The target is a protein from Bacillota with a cro/C1-type helix-turn-helix domain, a fold commonly used to bind DNA. The site in question spans several helices and their adjoining loops, and the binder is an antibody Fv.

Target sequence: MKLDRIKLITEMARRRMTVVEMAKITGISRVTITNVRSGKSCSAAVGYAIAKALNMDPADLLETTED

Starting binder: VH: QVQLQQSGAELMKPGASVKISCKSTGYTFTKYFIEWIKQRPGHGLEWIGEIFAKYGIINYNEKFKGKATFTADTSSNTAYMQLSSLTFEDSAVYYCARRTFKKYSQALDYWGQGTSVTVSS VL: DIVMTQSPSSLSASLGGRVTITCKASQDIYNGLGWYQHRPGKGPRLLIHYSSRLAPGIPSRFSGGGSGRDYSFNISNLEPEDIATYYCLQTMARDTFGGGTKLEIK

Co-folded model of the target and the binder:
């Protein structure tokens, strides 16, 4: 899956949550989080964990392509 | 009325497998994660994992990988949890619950009534 | 995993009284915490989400607060139906519950 990278970056900034802090909360590597923030695809488990750390519905964080 | 209706109590032998169902009514099943939670007698609540049927997203607590398997049937709005290779430690009440996302918040807002599994020789 | 340390493990209080239950997280959880009531013979019930927001239909005598790692839950004007076990749940990472607090009313 691909996350909406602008939404991801914006919501992390709103919470002042660094990549290091998200890695600590989620158990996901800093490299993986950085890659996802740059627009690379991720597994469903990674995408969900990131959205969960932001208290966001994963569906709201997915890259919008179509219905 | 949002409702999660679980299957009935199970009396099982060690080494067997059991499948618990959680039927959803009163809401759009494919819009929500279904959580599975364990409560052993004398112990608190423990999260087993979850399923999101629309995207096939399944997350397990590492402790329960290999023990629990989640499936869902979107035509019947039913989530399932199978427990394999049952032992005495699997004797518990098992709950399903719906995860909701509110603005800046998450919650398990509706719960099933529980399914008792008893494993004895 | 985020460890949730809930205290006390049990308590007893009088009708009409007030109790406080706490949960401490092993790391910051940014208010990603809810409080649940589990009465014997019933499924658990959501009381509070986002550390302090009442769930629909929950009386205001239930309240919550806190931030960072330290969270509290209060029941005022205790009623007989409040006899239950109460749990905190953090949802920032892989869900983890506090150990629970068994409330008895004398």
């Amino acid at each position: 899956m691909k996350l909406d990278r602008i939404k991801l970056i914006t919501e992390m900034a709103r919470r002042r949550m660094t990549v290091v802090e998200m890695a600590k909360i989620t158990g996901i590597s800093r490299v993986t989080i950085t890659n996802v923030r740059s627009g690379k695809s991720c597994s469903a488990a990674v995408g969900y964990a990131i959205a969960k750390a932001l208290n966001m519905d994963p569906a709201d964080l997915l890259e919008t392509t179509e219905d | 009325q949002v409702q999660l209706q679980q299957s009935g109590a199970e009396l099982m032998k060690p080494g067997a497998s059991v499948k618990i169902s959680c039927k959803s009514t009163g809401y759009t099943f494919t819009k929500y994660f279904i959580e599975w939670i364990k409560q052993r007698p004398g112990h608190g609540l423990e999260w087993i994992g979850e399923i999101f049927a629309k995207y096939g997203i399944i997350n397990y607590n590492e402790k329960f990988k290999g023990k629990a398997t989640f499936t869902a049937d979107t035509s019947s709005n039913t989530a399932y949890m199978q427990l394999s290779s049952l032992t005495f430690e699997d004797s518990a009440v098992y709950y399903c619950a719906r995860r909701t996302f509110k603005k800046y918040s998450q919650a398990l807002d509706y719960w099933g009534q529980g399914t008792s599994v008893t494993v004895s020789s | 995993d985020i460890v949730m340390t809930q205290s006390p493990s049990s308590l007893s209080a009088s009708l009409g009284g007030r109790v406080t239950i706490t949960c401490k997280a092993s790391q910051d959880i940014y208010n990603g915490l809810g409080w649940y009531q589990h009465r014997p013979g019933k499924g658990p019930r959501l009381l509070i989400h986002y550390s302090s927001r009442l769930a629909p239909g929950i009386p205001s005598r239930f309240s919550g607060g806190g931030s960072g790692r330290d969270y509290s839950f209060n029941i005022s004007n205790l009623e007989p139906e409040d006899i239950a076990t109460y749990y905190c749940l953090q949802t920032m990472a892989r869900d983890t519950f506090g150990g629970g607090t068994k409330l008895e009313i004398k």

Residues are numbered sequentially along each chain, with no antibody numbering scheme. Every structure and binding outcome here is computed, and none is measured. Each step is compared with the baseline, the best design so far.

## Step 1: light-chain T91D

Q: Light-chain Thr91, in CDR-L3, grazes the target's Lys52 and Asn55. How would binding shift with T91D?

A: It would probably weaken sharply. No reliable pose emerges, so the cause is uncertain, but a nearby lysine is evidently no guarantee that an acid will suit.

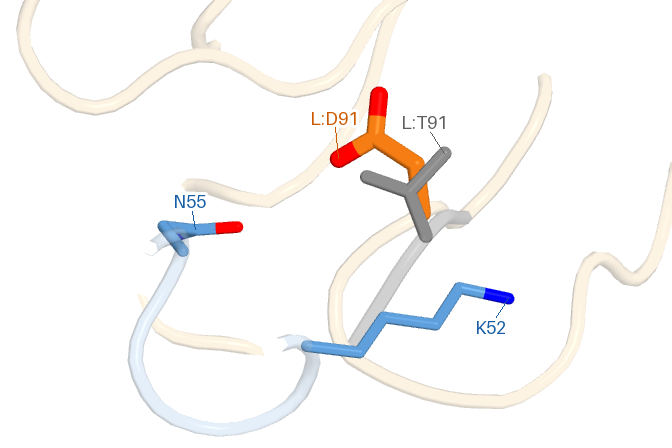
Light-chain T91D overlaid on the earlier pose near Lys52 and Asn55, with the old side chain gray, the new one orange and target residues blue. Dashes in these pictures mark polar contacts in a single prediction; some don't hold up in repeat predictions, and the text doesn't count them.

## Step 2: heavy-chain E50Q

Q: Heavy-chain Glu50, in CDR-H2, lies against the target's Tyr48 and hydrogen-bonds to it. Does E50Q reduce binding?

A: Yes, the prediction is weaker binding, with no dependable pose. Glutamine keeps the shape but drops the charge, suggesting that the carboxylate matters.

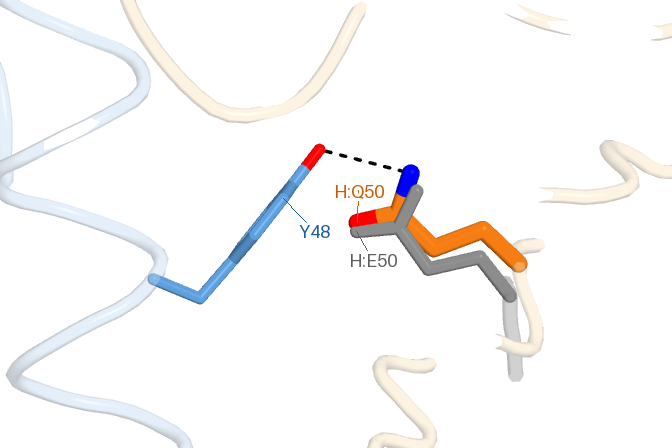
Heavy-chain E50Q beside target Tyr48.

## Step 3: light-chain A93W

Q: Light-chain Ala93, in CDR-L3, touches the target's Ile25, and its backbone hydrogen-bonds to target Lys52. True or false: A93W binds less tightly than the baseline.

A: True, as modelled. The complex cannot be placed with confidence; tryptophan may be too bulky for this close approach.

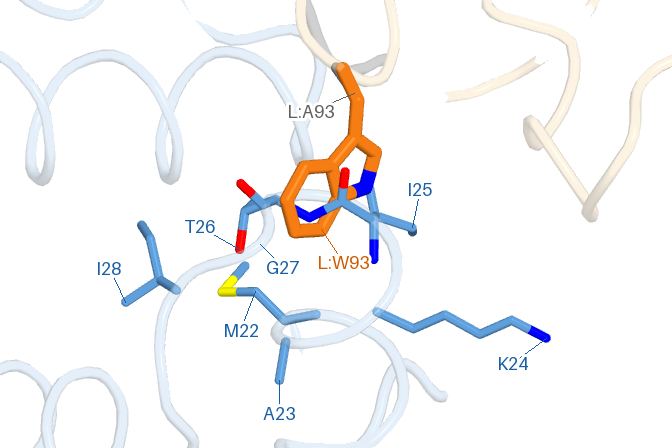
Light-chain A93W overlaid on the earlier pose, beside target residues Met22 through Ile28.

## Step 4: light-chain Y30I

Q: Light-chain Tyr30, in CDR-L1, rests on the target's Met17 and Ile25. What would Y30I do to binding?

A: It would likely weaken greatly, and again the pose is unresolved. A short, branched side chain may fail to cover this hydrophobic patch as the ring does. The starting design remains the baseline.

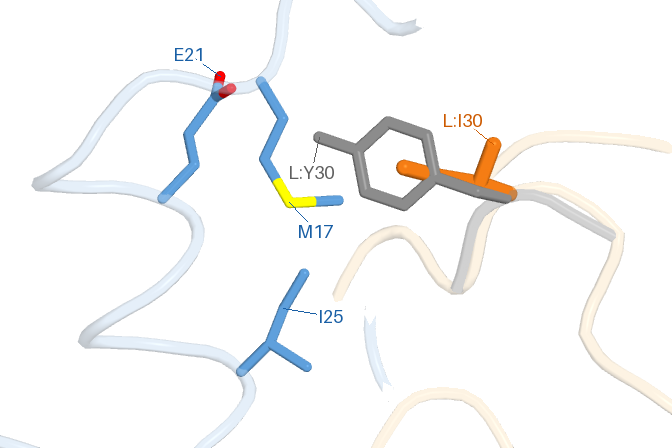
Light-chain Y30I overlaid on the earlier pose near target Met17, Glu21 and Ile25.

## Step 5: heavy-chain F52L

Q: Heavy-chain Phe52, in CDR-H2, makes no consistent contact with the target. Does F52L reduce binding?

A: No, it increases predicted binding and is carried forward. Leucine makes no consistent contact either, but heavy-chain Gln106 and the light-chain Thr91 backbone gain hydrogen bonds to target Lys52, while heavy-chain Tyr104 loses its backbone bond to target Asn55. The smaller side chain may let neighbouring loops settle differently.

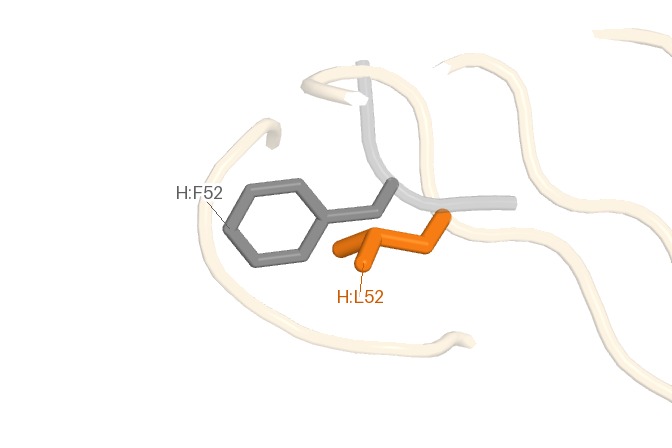
Heavy-chain F52L, with no target residue close enough to draw.

## Step 6: heavy-chain Y55K

Q: Heavy-chain Tyr55, in CDR-H2, brushes the target's Met1, Ala44 and Leu62. True or false: Y55K loosens binding.

A: True, by prediction. Lysine skims only Leu62, and light-chain Thr91 loses its bond to target Lys52. These nonpolar neighbours probably suit a ring better than a charge.

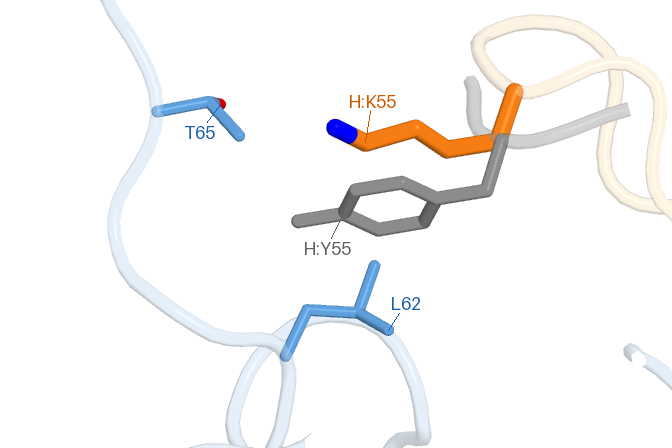
Heavy-chain Y55K near target Leu62 and Thr65, with the old binder overlaid on the new pose.

## Step 7: light-chain Q27E

Q: Light-chain Gln27, in CDR-L1, leans on the target's Lys24. How would binding respond to Q27E?

A: It would likely weaken. Glutamate ends up near target Glu21 instead of pairing with Lys24, so repulsion is a plausible cause. Other contacts with target Arg15, Met17 and Lys52 also disappear.

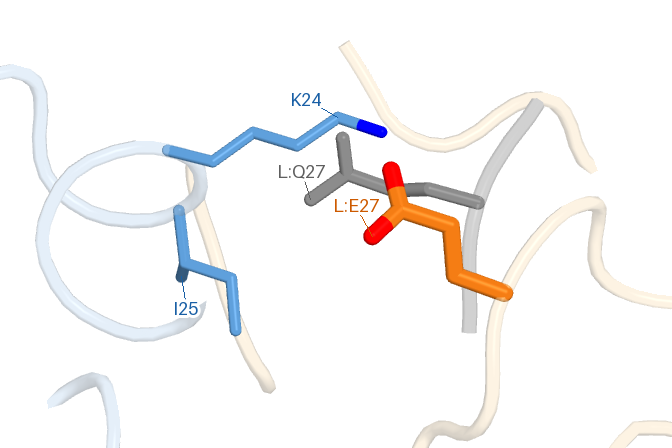
Light-chain Q27E beside target Lys24 and Ile25.

## Step 8: light-chain T91R

Q: The backbone of light-chain Thr91 now hydrogen-bonds to target Lys52. Does T91R reduce binding?

A: Yes, computed binding falls. Arginine only grazes Lys52, and heavy-chain Gln106 also loses a bond to that lysine, although heavy-chain Glu50 gains a salt bridge to it. Since aspartate also fares poorly, this position may prefer a small, neutral residue.

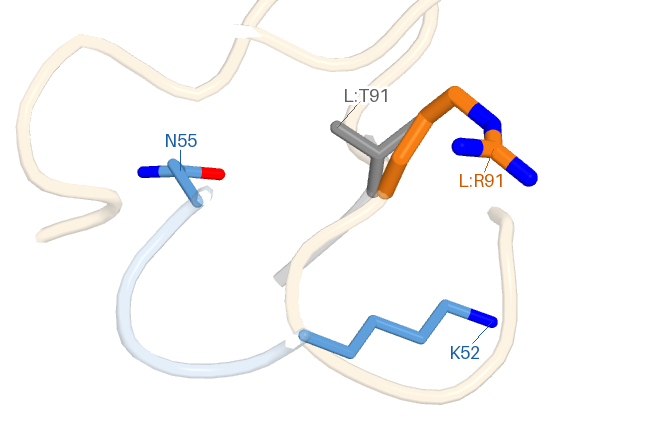
Light-chain T91R near target Lys52 and Asn55.

## Step 9: heavy-chain N59M

Q: Heavy-chain Asn59, in CDR-H2, just reaches target Tyr48. True or false: the N59M variant binds less tightly.

A: True, weaker binding is expected. Methionine packs against Tyr48, and heavy-chain Glu50 pairs with target Lys52, but heavy-chain Gln106 and light-chain Thr91 lose hydrogen bonds to that lysine. Those losses may outweigh the added packing.

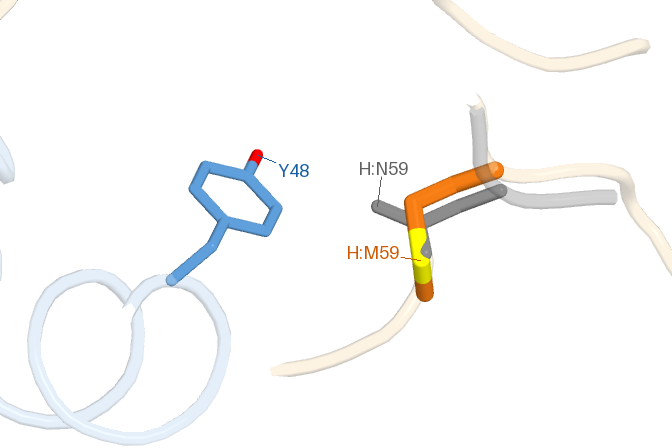
Heavy-chain N59M beside target Tyr48.

## Step 10: light-chain D95E

Q: Light-chain Asp95, in CDR-L3, forms a salt bridge with target Lys52. How would binding shift with D95E?

A: It would probably strengthen, and the substitution joins the baseline. The bridge persists, heavy-chain Glu50 and Arg99 gain contacts with Lys52, and heavy-chain Tyr104 regains its bond to target Asn55. Heavy-chain Gln106 loses its bonds to Lys52, and heavy-chain Phe101 leaves target Met56. The benefit may lie in this rearrangement more than in the bridge.

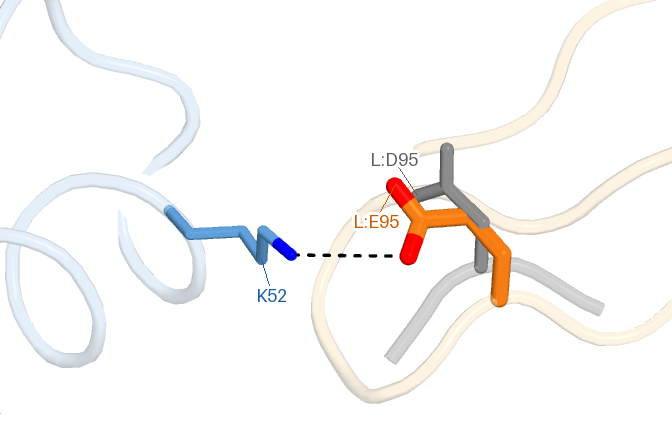
Light-chain D95E beside target Lys52.

## Step 11: heavy-chain K102R

Q: Heavy-chain Lys102, in CDR-H3, makes glancing contact with target Asn55. Does K102R reduce binding?

A: No, predicted binding holds, and the baseline stays. Arginine finds no steady partner, and heavy-chain Tyr55 slips off target Met1. The position seems peripheral.

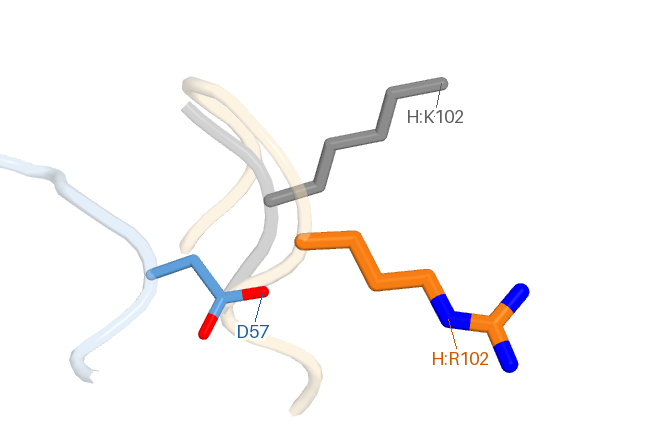
Heavy-chain K102R near target Asp57.

## Step 12: light-chain E95S

Q: Light-chain Glu95 is salt-bridged to target Lys52. True or false: E95S binds less tightly than the baseline.

A: False; modelled binding is roughly equal, and glutamate stays. Serine has no lasting target contact, and heavy-chain hydrogen bonds to target Asn55 and Met56 vanish. The bridge thus appears dispensable, perhaps because heavy-chain Glu50 also pairs with Lys52. The contacts do not explain why aspartate fares worst.

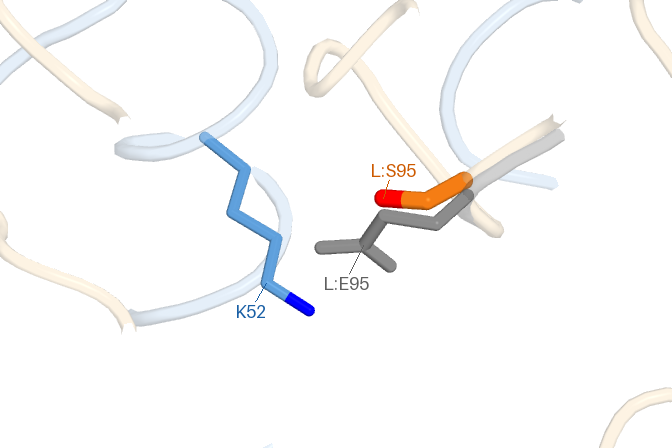
Light-chain E95S near target Lys52.

## Step 13: heavy-chain I57T

Q: Heavy-chain Ile57, in CDR-H2, nestles against the target's Ala44, Ala45 and Tyr48. What would I57T do to binding?

A: It would likely weaken a great deal. Threonine keeps only a faint touch on Tyr48. Heavy-chain Gln106 moves its bond from the target backbone at Met56 to that at Lys52, and light-chain Tyr30 leaves target Arg15. A smaller, polar residue probably covers the nonpolar helix face poorly.

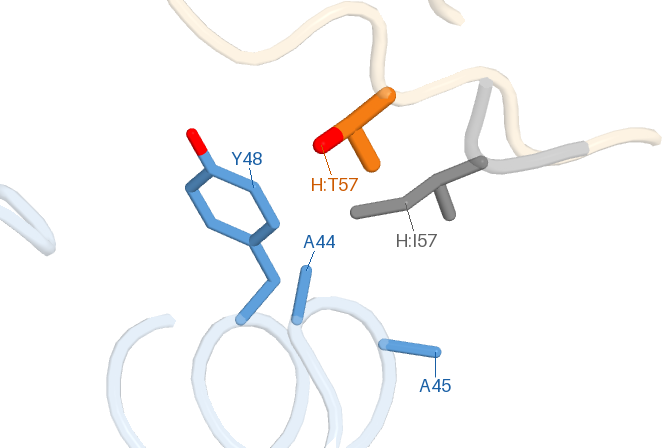
Heavy-chain I57T beside target Ala44, Ala45 and Tyr48.

## Step 14: heavy-chain L52I

Q: Heavy-chain Leu52 by now contacts target Tyr48. Does L52I reduce binding?

A: No, binding is expected to hold, and leucine stays. Isoleucine makes the same contact, so either medium-sized aliphatic residue seems to fit.

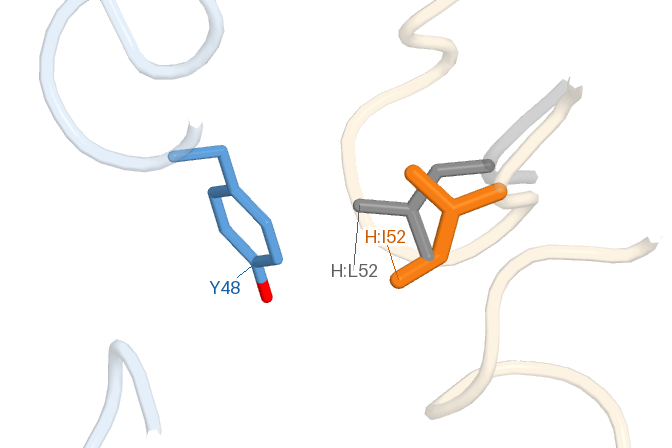
Heavy-chain L52I beside target Tyr48.

## Step 15: light-chain M92I

Q: Light-chain Met92, in CDR-L3, sits against the target's Ile25 and Ala53. True or false: M92I weakens binding.

A: False; it is predicted to bind more tightly and becomes the baseline. Isoleucine touches the same residues, so the contacts do not explain the gain. Its stiffer side chain may give up less freedom on binding.

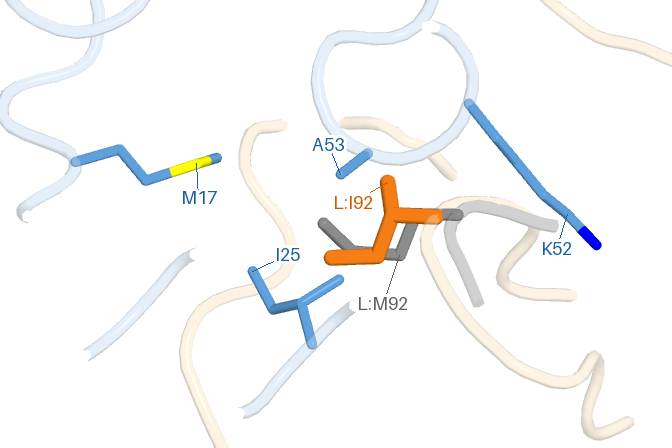
Light-chain M92I among target Met17, Ile25, Lys52 and Ala53.

## What the target wants

The best design carries heavy-chain F52L and light-chain M92I/D95E. It has a confidently modelled interface and is predicted to bind far better than the starting design.

Final binder: VH: QVQLQQSGAELMKPGASVKISCKSTGYTFTKYFIEWIKQRPGHGLEWIGEILAKYGIINYNEKFKGKATFTADTSSNTAYMQLSSLTFEDSAVYYCARRTFKKYSQALDYWGQGTSVTVSS VL: DIVMTQSPSSLSASLGGRVTITCKASQDIYNGLGWYQHRPGKGPRLLIHYSSRLAPGIPSRFSGGGSGRDYSFNISNLEPEDIATYYCLQTIARETFGGGTKLEIK

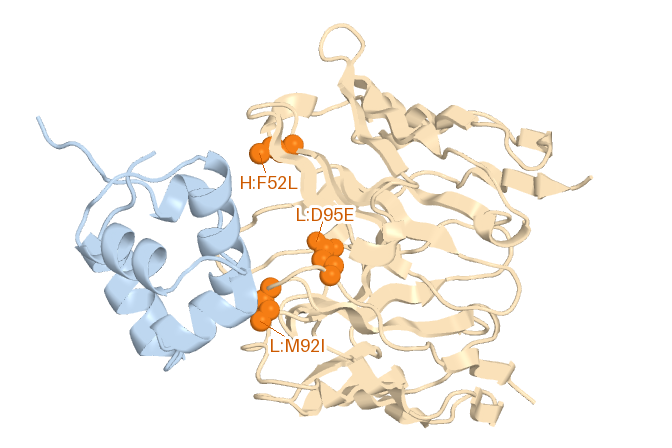
The final complex, with the target pale blue, the binder pale orange and side chains that differ from the start as orange spheres.

The predictions favor nonpolar cover on two target patches. Around Ala44, Ala45 and Tyr48, they favor heavy-chain Ile57, a ring at heavy-chain 55, and leucine or isoleucine at heavy-chain 52. Around Met17, Ile25 and Ala53, they favor light-chain Tyr30, Ile92 and a small Ala93.

Between these patches, target Lys52 and Asn55 meet a polar network that includes heavy-chain Glu50, Gln106 and the Tyr104 backbone. The acid at heavy-chain 50 appears important, whereas light-chain 95 accepts glutamate or serine.

The predictions disfavor either charge at light-chain 91, an acid at light-chain 27, bulk at light-chain 93, and smaller or more polar replacements for heavy-chain Ile57 and light-chain Tyr30. Extra packing, as with methionine at heavy-chain 59, is no assurance of better predicted binding.